Antibody Fv variants against the (p)ppGpp synthase/hydrolase RelA

A helical lysine, surrounded by light-chain residues of the starting antibody, was the most distinctive feature of this site. The target was the bifunctional (p)ppGpp synthase/hydrolase RelA from Bacteria candidate phyla, possibly a single domain of it. All structures and binding effects described here were computed by a predictive model, and none was measured at the bench.

Target sequence: MGKDLRVIFVKLADRIHNLQTLHYHPEANKREKIALETMKIYVPIAKRLGLYQYQVALENACFKILYPEEFERII

Starting Fv: VH: EVQLVESGGGLVQPGGSLRLSCAASGFTLSLYAMHWVRQAPGKGLEWVASILTLLGDIYYADSVKGRFTISADTSKNTAYLQMNSLRAEDTAVYYCARPGGPLSPDYYLDYWGQGTLVTVSS VL: DIQMTQSPSSLSASVGDRVTITCRASQSILFWLAWYQQKPGKAPKLLIYSADYLQSGVPSRFSGSRSGTDFTLTISSLQPEDFATYYCQQAYSDPLTFGQGTKVEIK

Predicted structure:
Amino acid sequence: MGKDLRVIFVKLADRIHNLQTLHYHPEANKREKIALETMKIYVPIAKRLGLYQYQVALENACFKILYPEEFERII
Amino acid sequence: EVQLVESGGGLVQPGGSLRLSCAASGFTLSLYAMHWVRQAPGKGLEWVASILTLLGDIYYADSVKGRFTISADTSKNTAYLQMNSLRAEDTAVYYCARPGGPLSPDYYLDYWGQGTLVTVSS
Amino acid sequence: DIQMTQSPSSLSASVGDRVTITCRASQSILFWLAWYQQKPGKAPKLLIYSADYLQSGVPSRFSGSRSGTDFTLTISSLQPEDFATYYCQQAYSDPLTFGQGTKVEIK
């Protein structure tokens, strides 16, 4: 199970990185689909595994993509 | 390369039992959801059961609840479908299928086996 | 359960024709829809995911689109290898549900 945990962390970290860099380059509808996929699939996995730092990072990256006007107001 | 190979199909009388196997290679079963989908002769596709092996979540179609049991043996990298109390309407080709990525509970079924035929007949 | 209604159930077409198949969801599924191709005696093959993304290795003559709960698979110029049965499938929630299929036959 140690190998499985490493794959999980790498996958979540890669997802966080992809989300953080995606808003600069890809089409808007692709950004939204990736963010919605992350919220539906990866956020619940991070939560159930108790990886709350990853959960928050995923949610924040998705919030920036899905609600850019609200994100700009908070900053 | 990702491969899924079903086995264990055959002819069985109503009320009988069969155990289907889905041998996986090219990936670690414990990281993926595994699904069983069946297709009756001349009919469309029907989802049967899913296992999310990492977290242990299991789901069944109403038509098979209480009669079928999905499981996985990660040491053998194999998923199973135990089918009990079989009925004529369970006659179908049974496929196992996997989504495209690890940790993904999504239901886009990217990889499929070639299927195994189950015939329930007197 | 989310029901997926495909139309037509079958169609006849010639090589080179533009073919359109539709699928309607009984409730909102956002973009969570897949299209599969199945040839006789073979497992289904994923063509389109997330309503309009082409799966790797699928020819560009295949495309998908969405309008609300209506989804469309289009084959822009039908090829001999495209004669098959096509299924839509919602990936939004349990239980997974498929359309009843559309058989594309040679005219």

Numbering is sequential along each chain. H: and L: mark the antibody's heavy and light chains, and unprefixed residues belong to the target. At the start, the light chain faced that lysine, K33, along with L36, E37 and K40, while the heavy chain reached D4, V7, I8, K11, I41 and R48. Each round was built on and compared with the best design so far, called the parent.

1. The change was Y to D at position L:53 in CDR-L2, where the tyrosine had rested against K30 and K33. Computed binding went up, and the variant became the parent. The aspartate formed a salt bridge with K33, joining that of L:D52, while L:W32 traded contact with E37 for L36. A carboxylate probably suited this positively charged patch better than an aromatic ring.

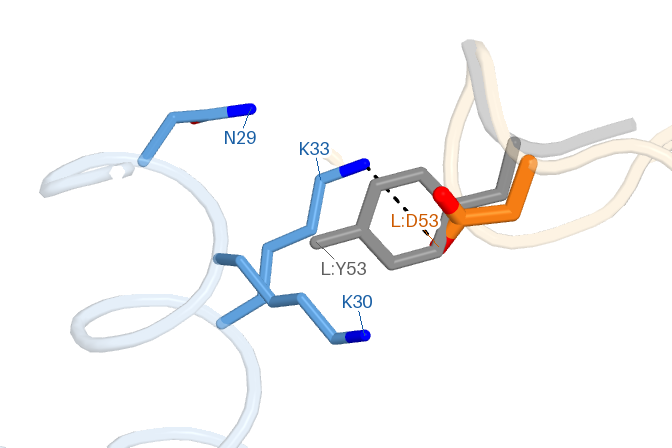
Y to D at L:53 beside N29, K30 and K33, with the old side chain gray, the new one orange and target residues blue. Dashes in these pictures mark polar contacts in a single prediction; the description keeps to bonds found in a majority of the models.

2. A to G at position H:33 was paired with S to V at H:104. The alanine had made no stable target contact, and the serine had grazed I41 and Y42. The pair ranked higher and was carried forward. The glycine stayed off the target and the valine only brushed I41, but H:L54 gained contact with D4, and H:L55 gained packing on I45 and a backbone hydrogen bond to R48. The benefit may have come indirectly, through reseating of CDR-H2.

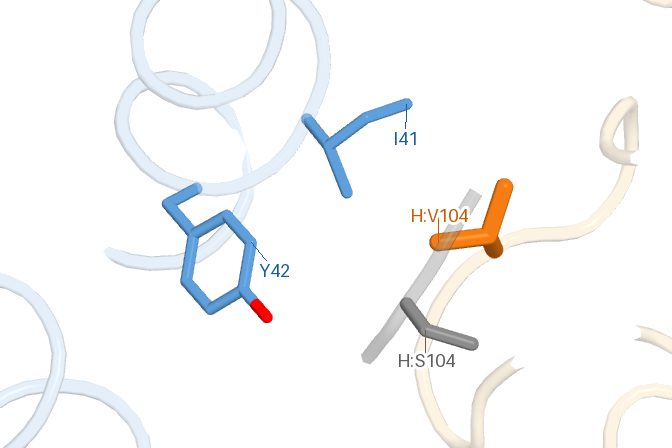
S to V at H:104, shown with I41 and Y42.

3. This round combined S to R at position H:30, L to Y at H:54 and L to V at H:103. In the parent, H:S30 had skimmed D4, H:L54 had contacted D4 and I8, and H:L103 had lain against K11 and Y42. The set was expected to help and was kept. H:Y54 packed against D4, V7 and I8 and hydrogen-bonded to the backbone of D4 and I8. H:V103 settled on V7 and I8, H:V104 gained Y42 and I45, and H:R30 made no lasting contact. Although H:L31 lost V7 and H:L55 lost its packing on R48, closer coverage of the hydrophobic surface plausibly explained the joint gain.

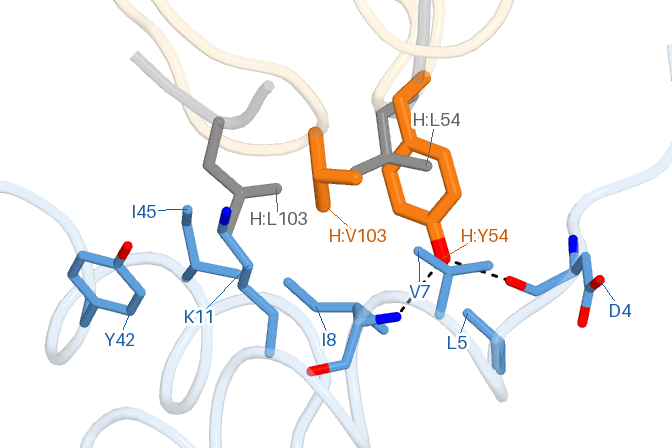
L to Y at H:54 and L to V at H:103, among D4, V7, I8, K11, Y42 and I45.

4. The changes were T to I at position H:53, P to V at H:102 and S to R at L:50. The threonine had had no regular target contact, the proline had grazed K11, and the serine had lain against K33 with a backbone hydrogen bond. The variant ranked far lower and was dropped. It could not be placed on the target with confidence, so contacts offered no explanation, though an arginine beside K33 might have been repelled.

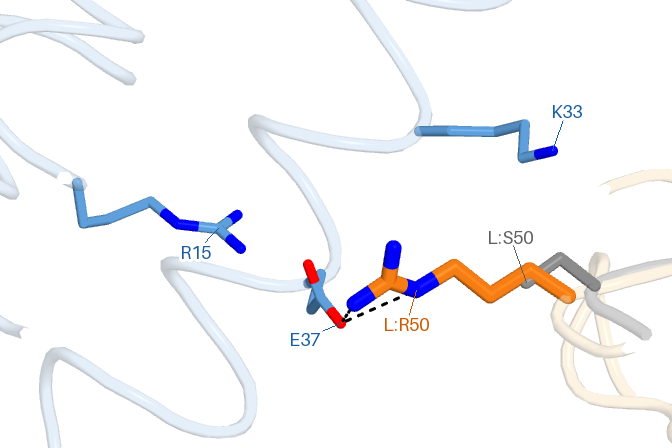
S to R at L:50, with R15, K33 and E37.

5. D to Y at position H:57 accompanied Y to R at L:92. The aspartate had formed a salt bridge with R48, and L:Y92 had held K40 through packing and a backbone hydrogen bond. Computed binding fell sharply, and the parent stayed. H:Y57 lay against R48 and hydrogen-bonded to it, while L:R92 kept only its backbone bond. L:A91 gained a backbone bond to K40, but H:L55 lost its bond to R48 and L:W32 its contact with E37, which the parent had regained. Losing a charge pair and placing a cation by K40 could each have contributed.

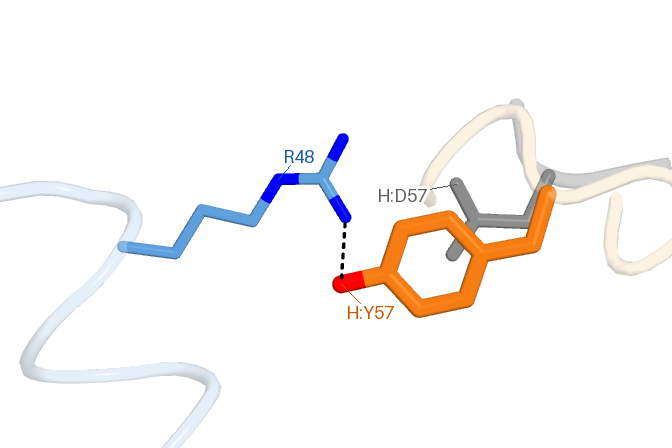
D to Y at H:57, next to R48.

6. Y to D at position H:54 replaced the ring that had covered D4, V7 and I8 and bonded to the target backbone. This was expected to hurt and was not kept. The aspartate made only glancing contact with G2, K3 and D4. It was probably too short and polar for the V7 and I8 surface, and it shared the charge of D4.

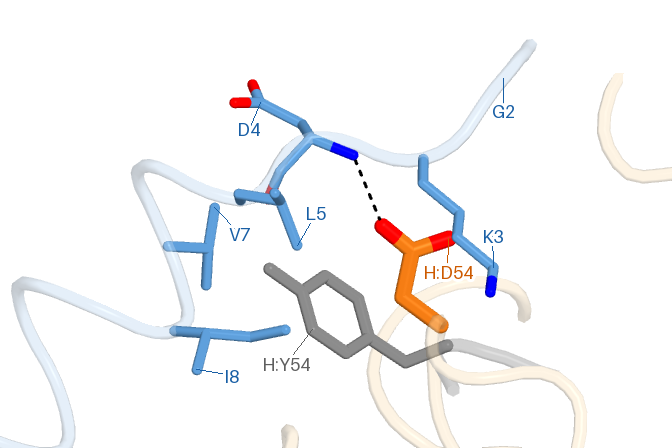
Y to D at H:54, with G2, K3, D4, V7 and I8.

7. D to S at position H:57, the partner of R48, came with P to M at H:105, which had lightly touched I41 and I45. The parent was retained, as the variant ranked lower. Neither new side chain held a target contact, although H:L31 returned to V7. The missing salt bridge was a likely cost, but removing the proline may also have loosened CDR-H3.

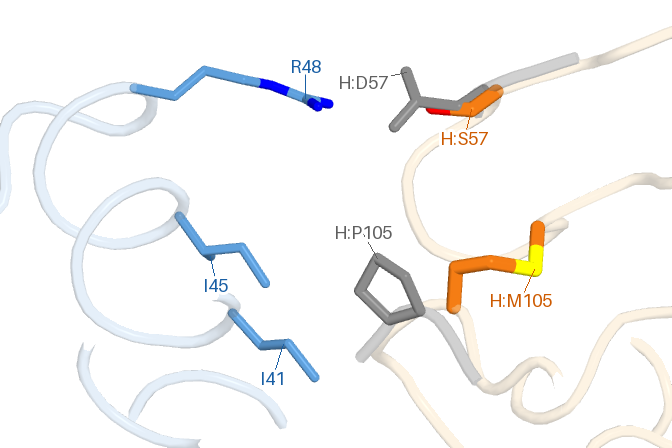
D to S at H:57 and P to M at H:105, with I41, I45 and R48.

8. The round joined V to S at position H:104, F to Y at L:31 and S to P at L:50. The valine had nestled among K11, I41, Y42 and I45, the phenylalanine had covered K33 and L36, and the serine had held K33. Computed binding went down steeply, and the set was discarded. Both light-chain replacements kept their contacts, and L:Y31 added packing and a hydrogen bond with E32, but H:S104 merely skimmed I41 and I45. The pose shifted, and H:Y54 lost V7 and its backbone bonds while gaining L49. A weakened hydrophobic anchor may have let the antibody slide.

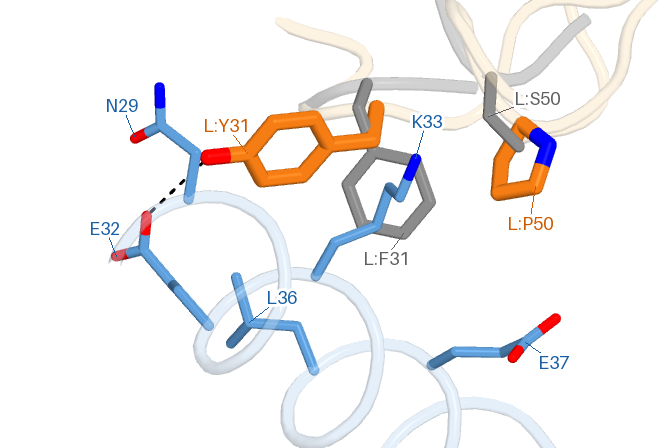
F to Y at L:31 and S to P at L:50, near E32, K33, L36 and E37.

9. Y to F at position L:92 removed the hydroxyl from a residue lying against K40. The ranking was about level, so the tyrosine remained. Phenylalanine preserved both the packing and the backbone hydrogen bond, suggesting that the hydroxyl added little.

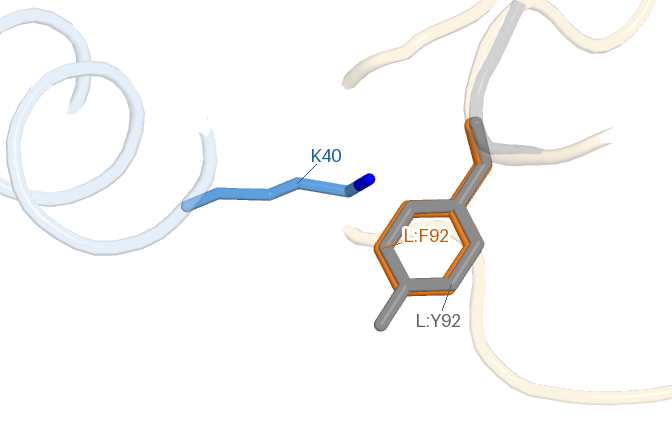
Y to F at L:92, beside K40.

10. D to E at position L:53 lengthened an acidic partner of K33. Computed binding was essentially unchanged, and the aspartate stayed. Glutamate formed the same salt bridge, so charge appeared to matter more here than length.

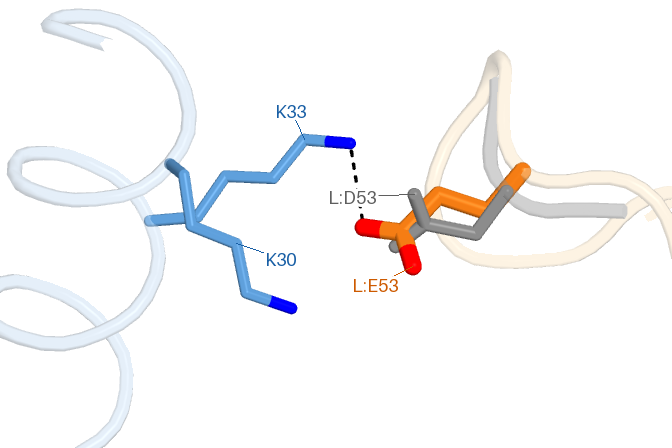
D to E at L:53, with K30 and K33.

11. D to I at position H:57 and V to S at H:104 were combined with W to F at L:32. The old residues had respectively paired with R48, packed among K11, I41, Y42 and I45, and spanned L36, E37 and K40. The combination was expected to hurt greatly and was set aside. H:I57 touched R48 without a charge pair, H:S104 retained only Y42, and L:F32 only K40. H:Y54 again lost V7 and its backbone bonds. Scattered new contacts with D4, V7 and L49 apparently could not offset thinner packing across both chains.

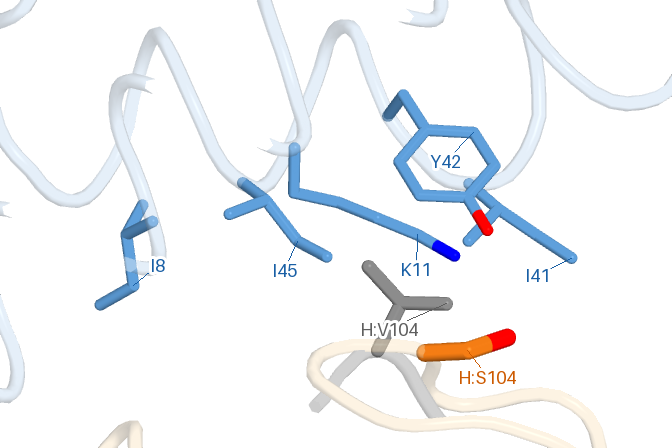
V to S at H:104, among I8, K11, I41, Y42 and I45.

12. Y to P at position H:54 was tested with F to L at L:31 and D to E at L:53. The tyrosine had engaged D4, V7 and I8, the phenylalanine K33 and L36, and the aspartate K33. Ranking much lower, the variant went no further. The light-chain contacts survived, but H:P54 touched only I8 and I45, and H:L55 exchanged I45 and its backbone bond for packing on R48. Since L:E53 alone had been neutral, disruption of CDR-H2 by proline was the leading suspect.

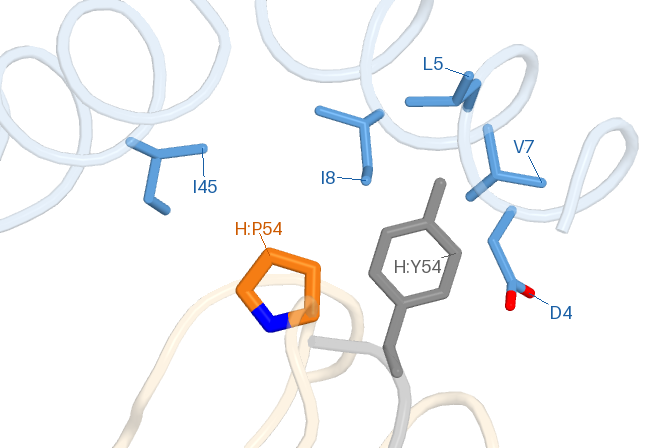
Y to P at H:54, with D4, V7, I8 and I45.

13. L to Q at position H:55 altered a residue that had packed against I45 and made a backbone hydrogen bond to R48. Computed binding dropped heavily, so the leucine was kept. Glutamine hydrogen-bonded to R48 but left I45, implying that a polar bond could not replace nonpolar contact here.

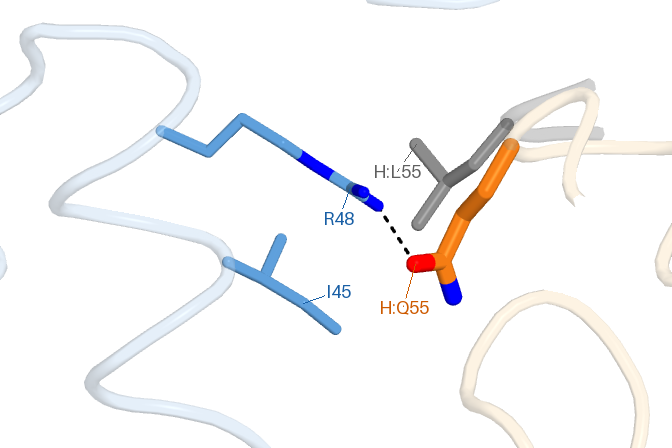
L to Q at H:55, with I45 and R48.

14. F to R at position L:31 and D to A at L:52 replaced the ring on K33 and L36 and an acid paired with K33. The variant ranked far below the parent and was abandoned. No reliable binding geometry emerged, leaving the cause uncertain. Both changes made the surface facing K33 more positive, which may have disfavored docking.

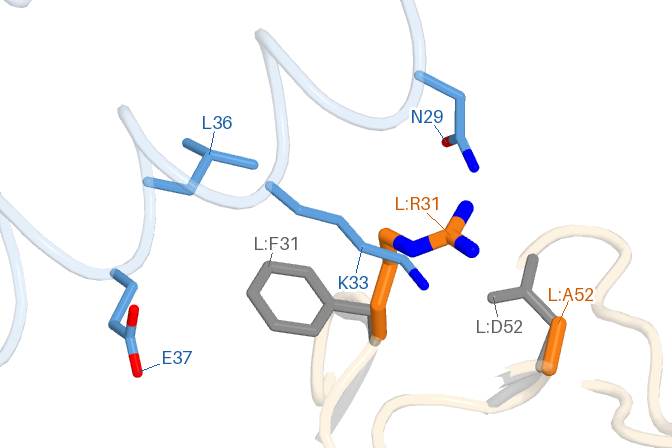
F to R at L:31 and D to A at L:52, laid onto the parent's pose with N29, K33, L36 and E37.

15. V to Y at position H:104 enlarged the side chain sitting among K11, I41, Y42 and I45. Computed binding went down, and the valine was retained. Tyrosine touched the same residues, so contacts did not account for the loss, though its bulk may have crowded the space.

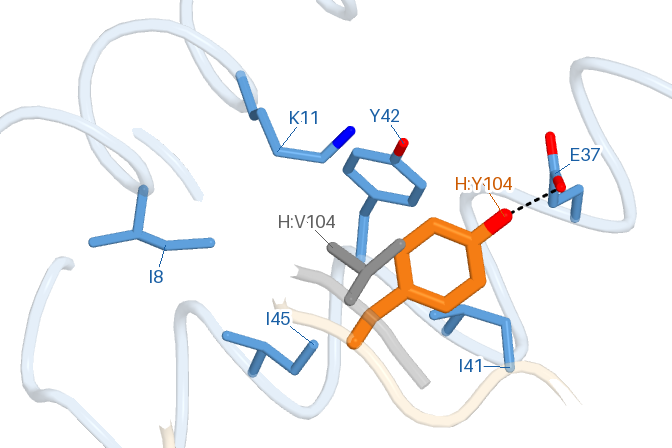
V to Y at H:104, with K11, I41, Y42 and I45.

16. The changes were Y to L at position H:54, P to F at H:105 and D to E at L:52. The tyrosine had bound D4, V7 and I8, the proline had brushed I41 and I45, and the aspartate had paired with K33. Together they were expected to hurt severely and were not adopted. H:L54 kept D4 and I8 without the hydrogen bonds, H:F105 grazed I41, and L:E52 only skimmed N29 and K33. The lost polar interactions probably contributed, and L:52 seemed less tolerant of added length than L:53.

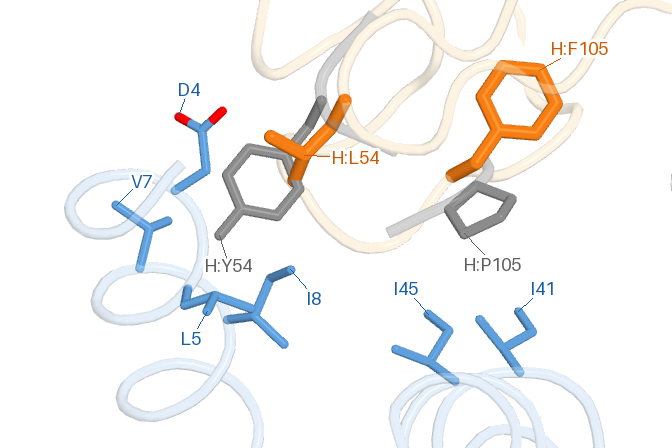
Y to L at H:54 and P to F at H:105, with D4, V7, I8, I41 and I45.

17. W to E at position L:32 replaced the indole lying across L36, E37 and K40. The parent stood, because computed binding declined steeply. Glutamate kept contact with K40 and formed a salt bridge to it, but lost L36 and E37. Broad aromatic coverage was apparently worth more than that charge pair, and E37 may have repelled the new acid.

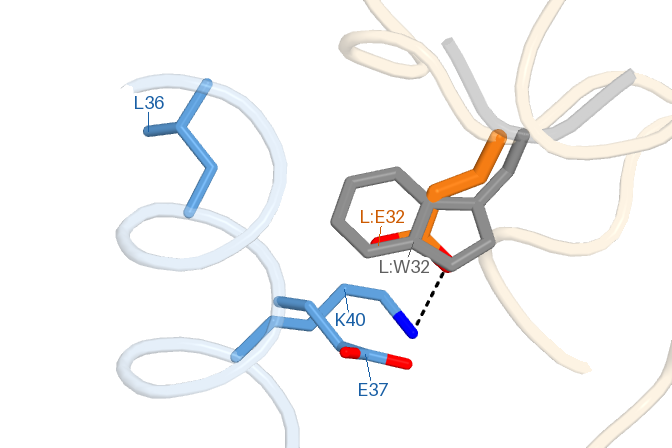
W to E at L:32, with L36, E37 and K40.

18. T to S at position H:53, W to F at L:32 and D to Q at L:53 were made together. The threonine had stayed off the target, the tryptophan had spanned L36, E37 and K40, and the aspartate had paired with K33. The variant ranked far lower and was rejected. Its placement was too uncertain to read contacts from, although a smaller ring and a lost charge were plausible causes.

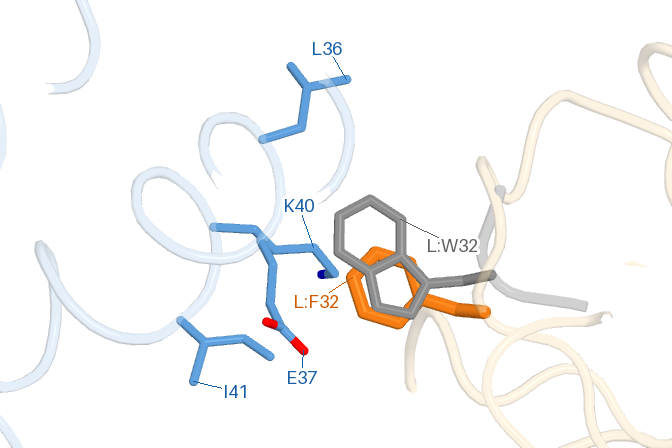
W to F at L:32, with L36, E37, K40 and I41.

The best design was the parent from round 3, which carried H:R30, H:G33, H:Y54, H:V103, H:V104 and L:D53. It ranked far higher than the start, and its interface was predicted with confidence.

Final Fv: VH: EVQLVESGGGLVQPGGSLRLSCAASGFTLRLYGMHWVRQAPGKGLEWVASILTYLGDIYYADSVKGRFTISADTSKNTAYLQMNSLRAEDTAVYYCARPGGPVVPDYYLDYWGQGTLVTVSS VL: DIQMTQSPSSLSASVGDRVTITCRASQSILFWLAWYQQKPGKAPKLLIYSADDLQSGVPSRFSGSRSGTDFTLTISSLQPEDFATYYCQQAYSDPLTFGQGTKVEIK

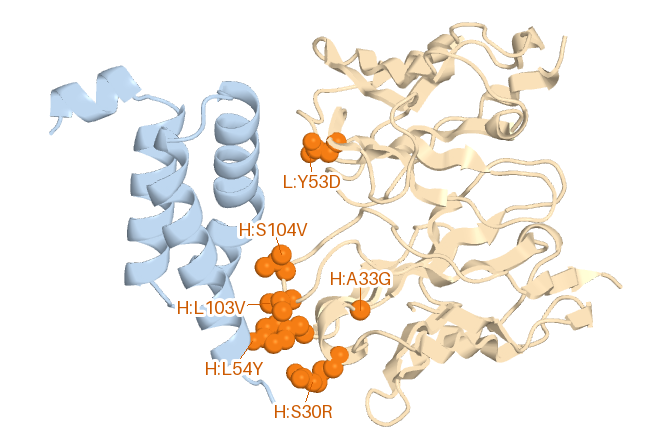
The final complex, with the target pale blue, the binder pale orange and side chains that differ from the start as orange spheres.

Overall, the predictions favored acids around K33, with aspartate at L:52 and either aspartate or glutamate at L:53. Beside them they favored aromatic cover, chiefly tryptophan at L:32 across L36, E37 and K40, and either tyrosine or phenylalanine at L:92. On the heavy chain they preferred tyrosine at H:54 for the backbone and nonpolar surface around D4 to I8, leucine at H:55 against I45, and compact valine at H:104 among I41, Y42 and I45. Support for H:V103, L:F31, L:S50, L:D52 and the H:D57 salt bridge to R48 came only from combined changes. The predictions argued against polar replacements at the hydrophobic contacts, even ones that added a hydrogen bond or salt bridge, against extra bulk at H:104 and, less certainly, against arginines near K33 or K40.